# Tuning a minibinder against a Streptomyces nitroreductase

A tryptophan on a helix near the N-terminus is the landmark of this site on a Streptomyces nitroreductase, with arginine-rich loops nearby. The binder has 80 residues. All structures and binding effects here are computed predictions, and nothing has been measured.

Target sequence: MTDTIHDNPTPWVADHIRRFEETGGHPRPGVADLLLTTRGRRSGLLRRTALAYVRDGDAYVLTASNAGADRHPSWYLNLLAIPEVTLQVGGATFPATASESARLWPAVVDAMPSYAAYRTATTRKIPLVLVTPTRRAS

Starting binder: GVELALVEIKDPSGNVKEVIVDANKAVIVEFEGKKFKLEPQLDDDDEEVDPNNAAFVLIDPETGYPPPEHVSAKRIKLAQ

Backbone model:
């Protein structure tokens, strides 16, 4: 089965994805970025976005900050319902499994100190997501 | 006609500004001496985006990314 991937149409995100592809996975200096593909929880369509990440061992930690918006981003809601996701880091694309973990905030703030403001400045709790590669059979 | 949105912009220092903008367009706003691009979020929960309920994000027009100041945007529901 070949599923069409639907990139996030929000203009700044679409530009971020484009820069990710044009640079081989390095759209901006000083920030580690990846592409995340989730399956839409209602439509079943593949949805792709671009996000900053922090490493935690073999896993990738994502922050559902949603660029300061007052609601959760769709990718977070999707992976809560369907935790099997795909990551692209640099030129490597691989399957992964997502879970939520609030205990990772110290690691996120250590790696990206400006993110401390998200914890304290917004009225909604900003979720952290641990995404672990699911490398299988070969 | 033009569909209007009332948007509250706030920073971690507690500075606040309210702006009235076209709900369907990006616009440059000034806040605390800096320019930001206020744009509607088109990412939805697997449904067509409703322009009358779209959230807003703030983008640094110089970089095209969310600003490091972590300024937030909140759409205020009008009583009607």
């Amino acid at each position: 089965m070949t599923d069409t991937i639907h990139d996030n149409p929000t203009p700044w995100v679409a530009d971020h994805i484009r820069r990710f592809e044009e640079t081989g996975g390095h759209p901006r200096p000083g920030v580690a970025d990846l592409l995340l593909t989730t399956r839409g929880r209602r439509s079943g369509l593949l949805r792709r976005t671009a996000l900053a990440y922090v490493r935690d061992g073999d896993a990738y930690v994502l922050t559902a900050s949603n660029a300061g918006a007052d609601r959760h981003p769709s990718w977070y809601l999707n992976l809560l319902a369907i935790p099997e996701v795909t990551l692209q880091v640099g030129g490597a694309t691989f399957p992964a499994t997502a879970s939520e973990s609030a205990r990772l905030w110290p690691a996120v703030v250590d790696a990206m100190p400006s993110y401390a403001a998200y914890r304290t400045a917004t009225t909604r709790k900003i979720p952290l997501v641990l995404v672990t590669p699911t490398r299988r059979a070969s | 006609g033009v569909e209007l949105a009332l948007v509250e912009i706030k920073d971690p220092s507690g500075n606040v500004k309210e702006v009235i903008v076209d709900a369907n367009k990006a616009v440059i706003v000034e806040f605390e001496g800096k320019k930001f691009k206020l744009e509607p979020q088109l990412d939805d929960d697997d449904e067509e985006v409703d322009p009358n309920n779209a959230a807003f994000v703030l983008i640094d027009p110089e970089t095209g990314y969310p600003p490091p100041e972590h300024v937030s945007a909140k759409r205020i529901k009008l009583a009607q």

Each round mutates the parent sequence, meaning the best design so far. Mutated residues are always the binder's, and the residues they contact are the target's.

## The tryptophan patch and the acidic loop

Round 1 tries E47→Q, Y65→K and A73→L. Y65 rests against target W12, H16 and R28 and hydrogen-bonds to R19, while E47 and A73 only graze the target. The variant's predicted affinity comes out behind the parent's. No reliable binding pose emerges. Lysine plausibly suits the arginine-lined patch poorly, but the mutations can't be separated.

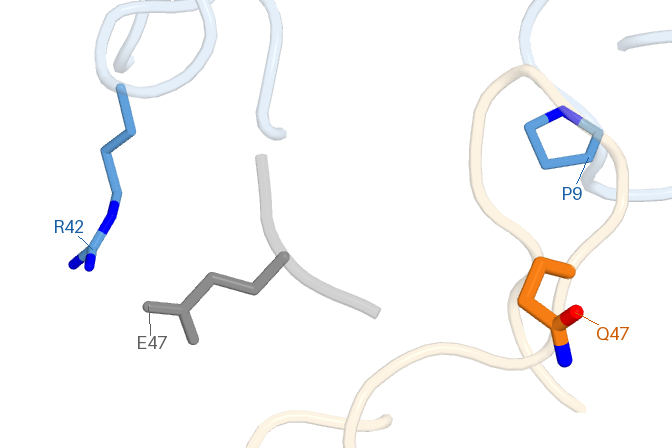
E47→Q laid onto the parent's pose near target P9 and R42, with the old side chain gray, the new one orange and target residues blue. The close-ups each come from a single predicted structure, whose polar contacts are dashed; only those that persist from model to model count as bonds in the text.

Round 2 combines A55→E, P66→A and A73→R. A55 touches target R71, P66 sits against W12 and A67, and A73 brushes G68 through D70. Per the model, these mutations probably leave affinity about where it was. R73 hydrogen-bonds to the target's A67 backbone, but A66 loses contact with A67 and E55 lands near the like-charged D70. Gains and losses may cancel.

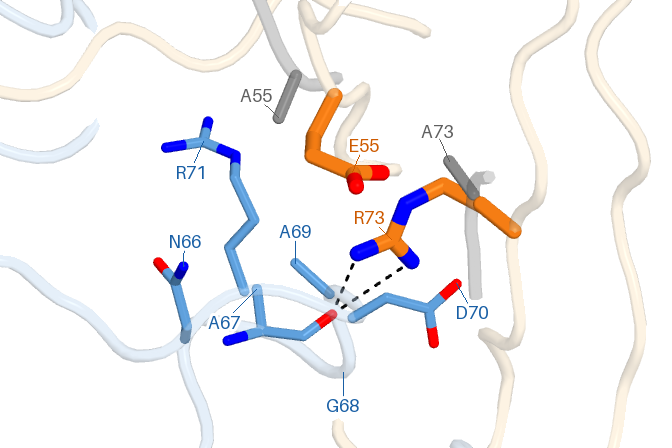
A73→R and A55→E beside target N66 through R71.

Round 3 pairs Q41→K with L42→S. Q41 hydrogen-bonds to target N66, and L42 lies against P9 and T10, bonding to T10 through its backbone. After these mutations, predicted affinity is lower. Again the pose is uncertain. Serine offers little nonpolar surface, and lysine brings positive charge toward a basic site, so either could be responsible.

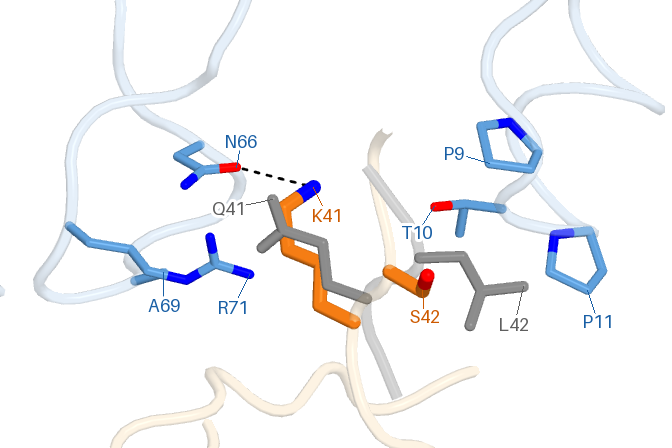
L42→S and Q41→K near target P9, T10, N66 and R71.

Round 4 makes D45→P and D46→E. D45 hardly reaches the target, whereas D46 nestles against G40, R42 and S43, hydrogen-bonding to S43 and forming a salt bridge with R47. Predicted affinity is improved, and this becomes the parent sequence. P45 rests on target P9, E46 keeps the salt bridge, and binder E47 now occupies the G40–S43 loop. Proline may stiffen the binder's acidic loop in a useful shape, though neither mutation is tested alone.

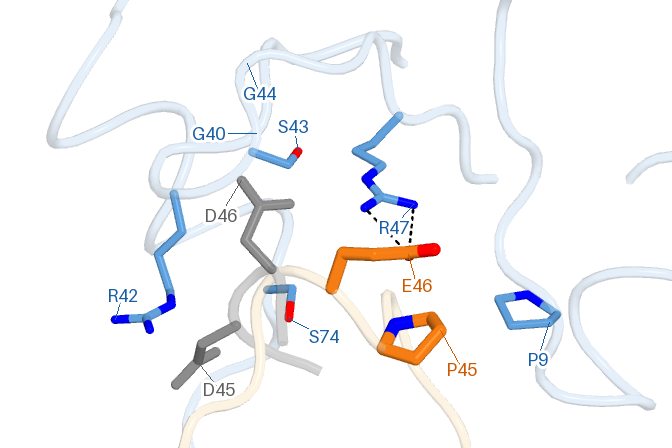
D46→E and D45→P with target P9, R42, S43 and R47.

Round 5 tries Y65→F and P67→Q. Y65 contacts target W12, H16, R19 and R28, hydrogen-bonding to H16 and R19, and P67 has no lasting partner. Against the parent, modelled affinity falls behind. F65 keeps most of the packing but loses the hydrogen bonds, and the pose shifts. The cost could come from the missing hydroxyl or from a looser loop without proline.

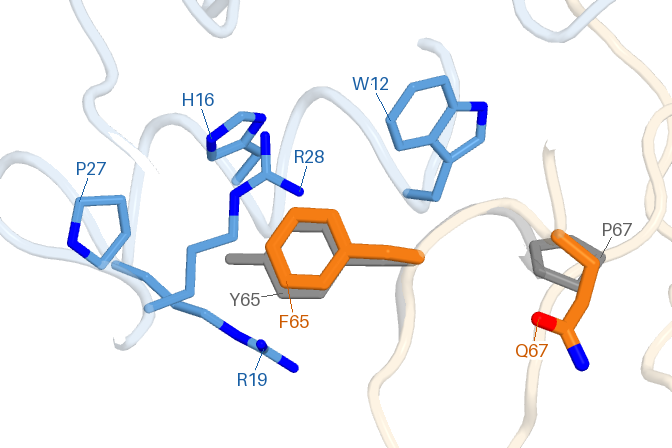
Y65→F and P67→Q near target W12, H16, R19 and R28.

Round 6 introduces E46→W and E47→K. Both glutamates form salt bridges with target R47, and E47 also hydrogen-bonds to S43 and the backbone of R41 through S43. The model suggests that this pair sharply lowers affinity. W46 moves onto target R71, and K47 finds no stable partner. Backbone NH groups and arginine both favor a carboxylate, so stripping these acids likely removes an anchor.

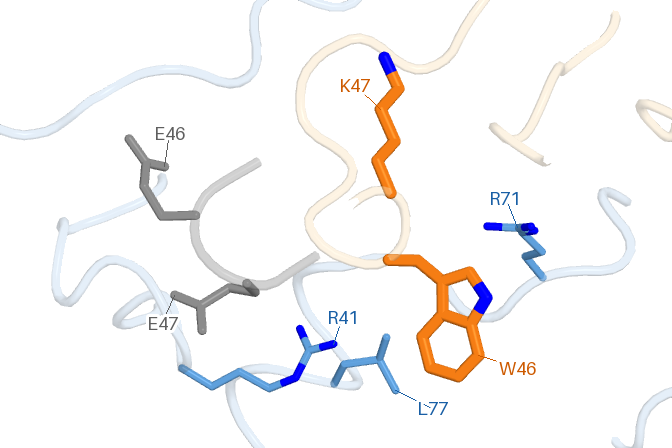
E47→K and E46→W, with the parent laid onto the new pose, near target R41, R71 and L77.

Round 7 combines Q41→D, Y65→F and H70→A. Q41 bonds to target N66, Y65 sits in the W12 patch, and H70 touches A117 and Y118 while bonding to the S114 backbone. Afterward, predicted affinity is about the same, so the parent stays. D41 keeps the N66 bond and adds a salt bridge with target R71, perhaps offsetting the hydrogen bonds that F65 and A70 give up.

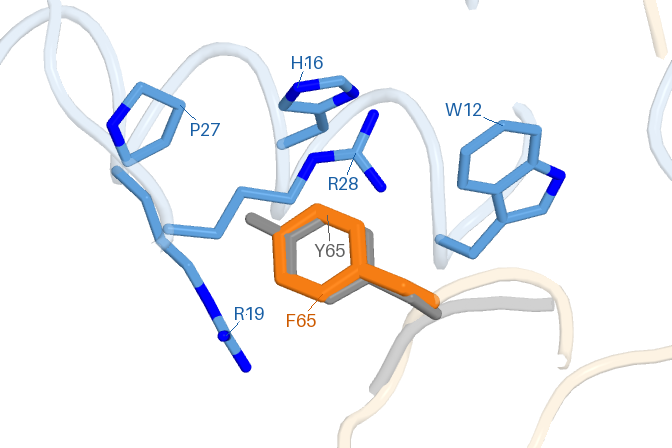
Y65→F among target W12, H16, R19 and R28.

Round 8 makes A55→M and P66→H. A55 leans on target R71, and P66 on W12 and A67. Computed affinity is compromised. M55 moves to target A69, while H66 keeps proline's partners, reaches Y118 and bonds to the A67 backbone. Those additions don't explain the decline, though binder E47 does lose part of its hold on the G40–S43 loop.

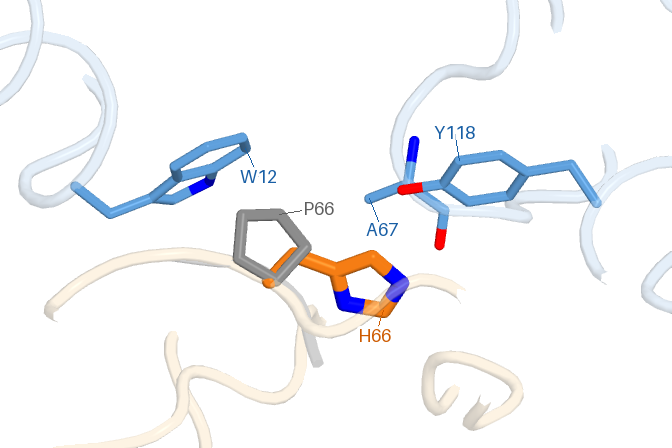
P66→H beside target W12, A67 and Y118.

## Around the target's G40–S43 loop and N-terminal segment

Round 9 tries D44→N, E47→L and E48→A. D44 lies against target R47 and S74, E47 grips the G40–S43 loop, and E48 pairs with R71. The variant trails the parent in predicted affinity. N44 loses steady contact, and L47 and A48 only skim the surface. Binder E46 slides toward the vacated loop, apparently without making up for the lost negative charge.

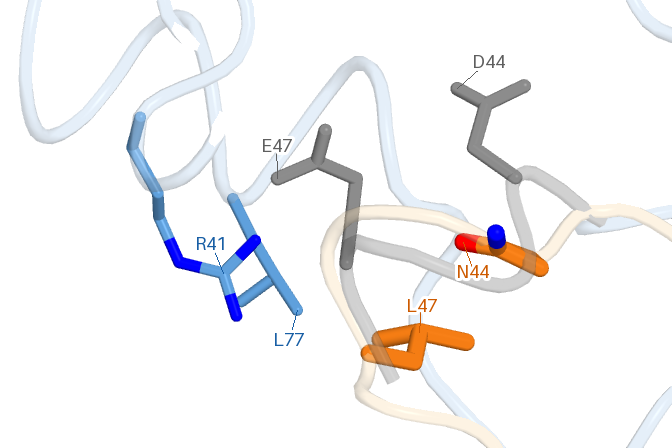
E47→L and D44→N, with the parent laid onto the new pose, near target R41 and L77.

Round 10 brings V49→W, Y65→R and H70→M. V49 touches target R42, Y65 covers the W12 patch, and H70 contacts S114, A117 and Y118. Per the model, these mutations probably weaken binding. W49 finds no partner, and M70 packs without a hydrogen bond. R65 holds onto target H16 but leaves W12 and approaches R28, where repulsion may contribute.

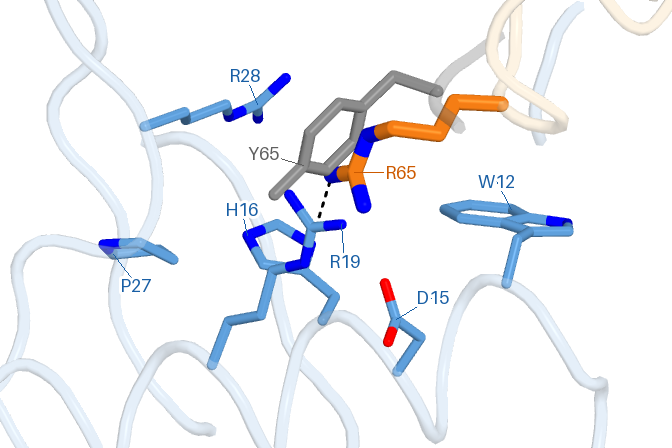
Y65→R near target W12, H16, R19 and R28.

Round 11 pairs E46→D with E47→A. E46 forms a salt bridge with target R47, as does E47, which also bonds along R41 through S43. With these mutations, expected affinity is lower. D46 takes over nearly all of E47's contacts, yet binder L42 and D43 lose their backbone bonds to target T10. Filling the site from position 46 seems to pull the rest of the loop out of place.

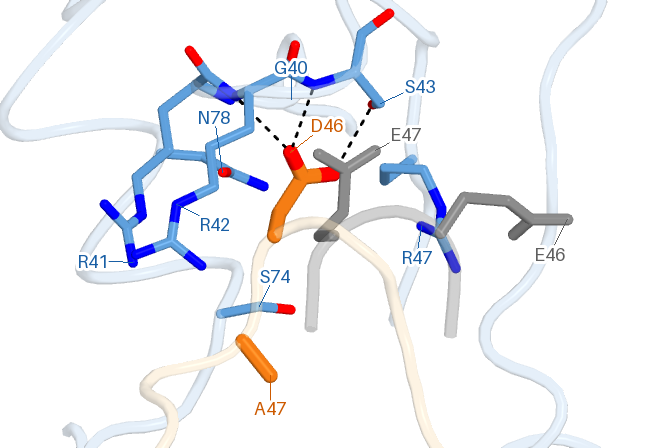
E46→D and E47→A, with the parent laid onto the new pose, at target G40 through S43 and R47.

Round 12 tries L42→I and I59→K. L42 lies along target P9 and T10, and I59 against W12. Predicted affinity is reduced. I42 only grazes T10, and although K59 still touches W12, binder E39 loses its hold on P11 and W12. Branching near the backbone may fit poorly at 42, and lysine is a less hydrophobic neighbor for tryptophan.

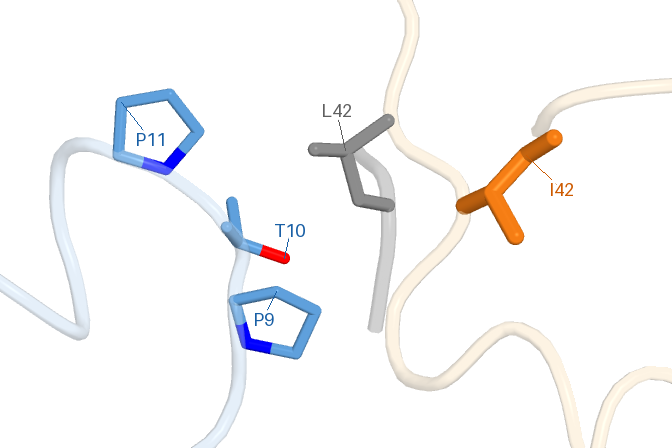
L42→I beside target P9, T10 and P11.

Round 13 makes L42→F and E47→Q. The leucine again starts on target P9 and T10, and the glutamate in the G40–S43 loop. In modelled affinity, the variant comes out behind. F42 packs against P9 and P11 and keeps the T10 bond, but Q47 leaves for target S74. Since glutamine is nearly glutamate's shape, charge probably matters here, though F42 may share the cost.

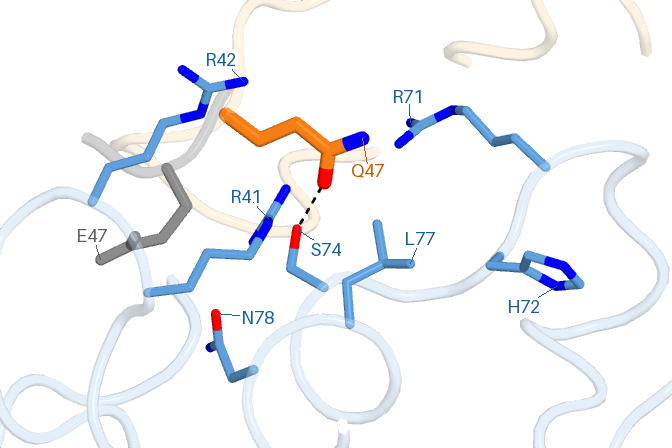
E47→Q near target R41, R42 and S74.

Round 14 combines D44→T and E47→V. Both acids contact target R47, with D44 also on S74 and E47 in the G40–S43 loop. The model points to a large loss of affinity. T44 makes no lasting contact, and V47 merely rests on S74. Both replacements are uncharged and branch near the backbone, which may cost attraction and distort the binder's loop.

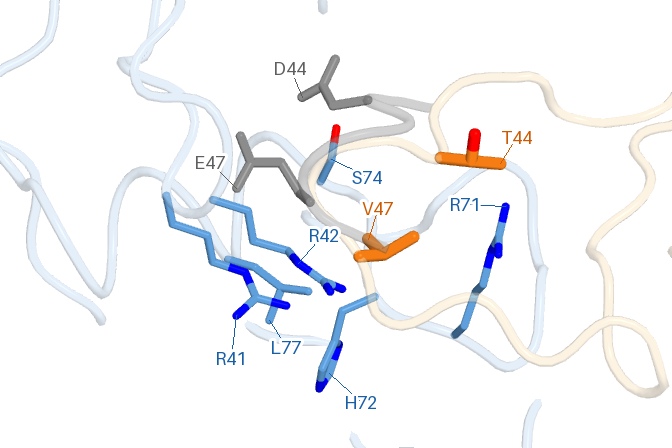
E47→V and D44→T, with the parent laid onto the new pose, near target R41, R42 and S74.

Round 15 tries E47→S and E48→P, replacing the salt-bridge partners of target R47 and R71, respectively. Predicted affinity afterward is lower. S47 bonds to target R41 and P48 touches R42, but binder D43 loses its bonds to N8, T10 and the S74 backbone. A short hydroxyl side chain appears to be a poor substitute for the carboxylate.

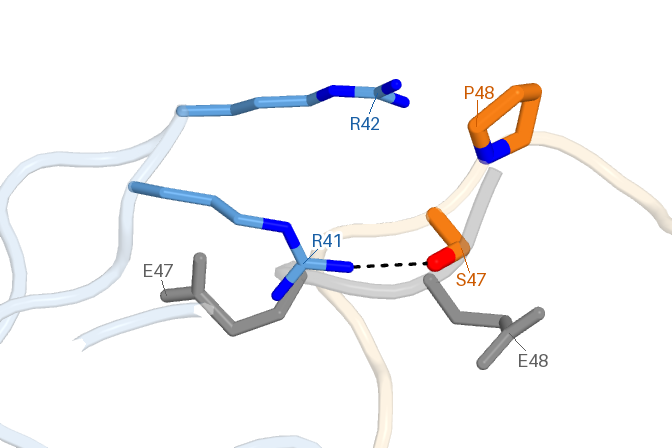
E47→S and E48→P, with the parent laid onto the new pose, beside target R41 and R42.

## The faces around target W12 and T10

Round 16 combines V27→T, Y65→F and E69→Y. V27 and E69 have no steady target partners, while Y65 packs in the W12 patch and bonds to H16 and R19. Computed affinity is improved, making this the new parent sequence. F65 stays on W12, H16 and R28, Y69 brushes A67, G68 and Y118, and T27 makes no lasting contact. Binder V57 also reaches target W12. Y65→F has now appeared in a loss, a tie and a gain, so its companions likely decide the result.

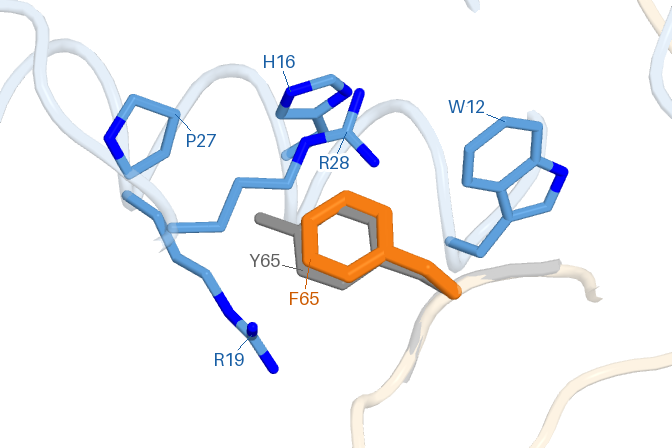
Y65→F with target W12, H16, R19 and R28.

Round 17 makes E46→G and F65→L. E46 pairs with target R47, and F65 lies against W12, H16 and R28. The variant's predicted affinity falls short of the parent's. L65 keeps the same partners, but G46 only grazes R42, and binder D43 loses its bond to T10. A missing salt bridge and a floppier loop are plausible causes, as is losing the aromatic ring.

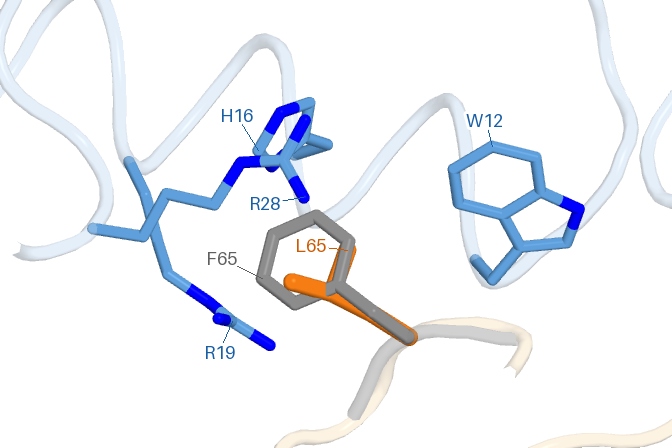
F65→L against target W12, H16 and R28.

Round 18 pairs D11→S with Q41→D. D11 has no steady contact, and Q41 now only brushes target T10, N66 and A67. Per the model, the pair probably boosts affinity, and both mutations are kept. D41 hydrogen-bonds to T10 and binder D44 gains a bond to target N78, while S11 still has no partner. Aspartate may suit these basic surroundings, but Q41→D was also part of the tie in round 7 and is never tested alone.

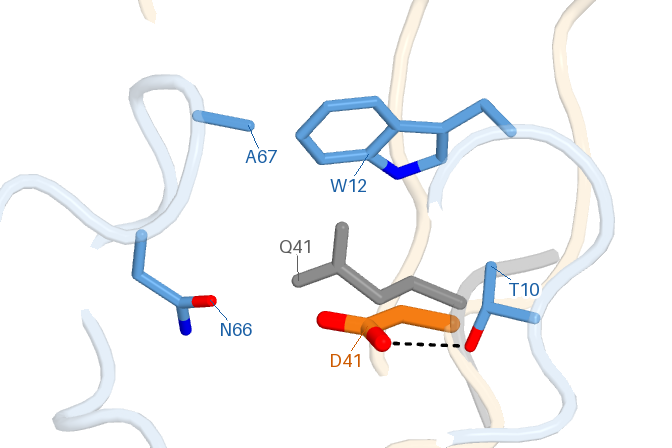
Q41→D near target T10, W12, N66 and A67.

## The whole interface

The best design carries D11→S, V27→T, Q41→D, D45→P, D46→E, Y65→F and E69→Y. It is predicted to bind far better than the starting binder, with a confidently modelled interface.

Final binder: GVELALVEIKSPSGNVKEVIVDANKATIVEFEGKKFKLEPDLDDPEEEVDPNNAAFVLIDPETGFPPPYHVSAKRIKLAQ

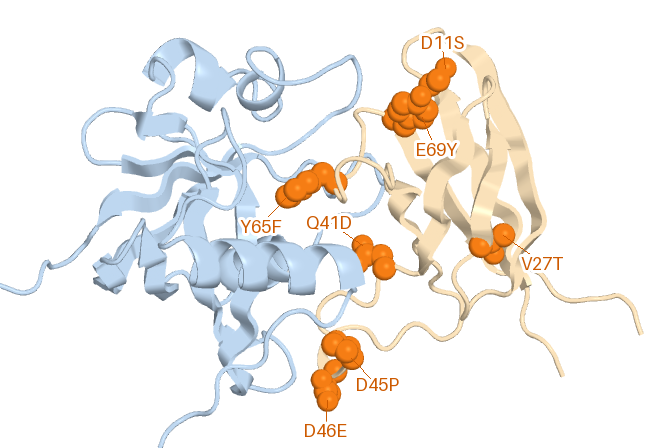
The final complex, with the target pale blue, the binder pale orange and side chains that differ from the start shown as orange spheres.

The predictions favor an acidic binder loop. E47 fills the target's G40–S43 loop and, with E46, pairs with target R47, while binder D43 and D44 hold S74. Every variant replacing E47 fares worse, always alongside other mutations. Along target P9 and T10, the preferred binder residues are aspartate at 41, leucine at 42 and proline at 45.

Around target W12, the models favor nonpolar packing from binder V57, I59 and P66, plus an aromatic ring at 65, whose hydroxyl appears optional. They argue against positive charge at binder positions 41, 47, 59 and 65, against removing the loop's acids, and against mutations that add local contacts while pulling the loop off target T10.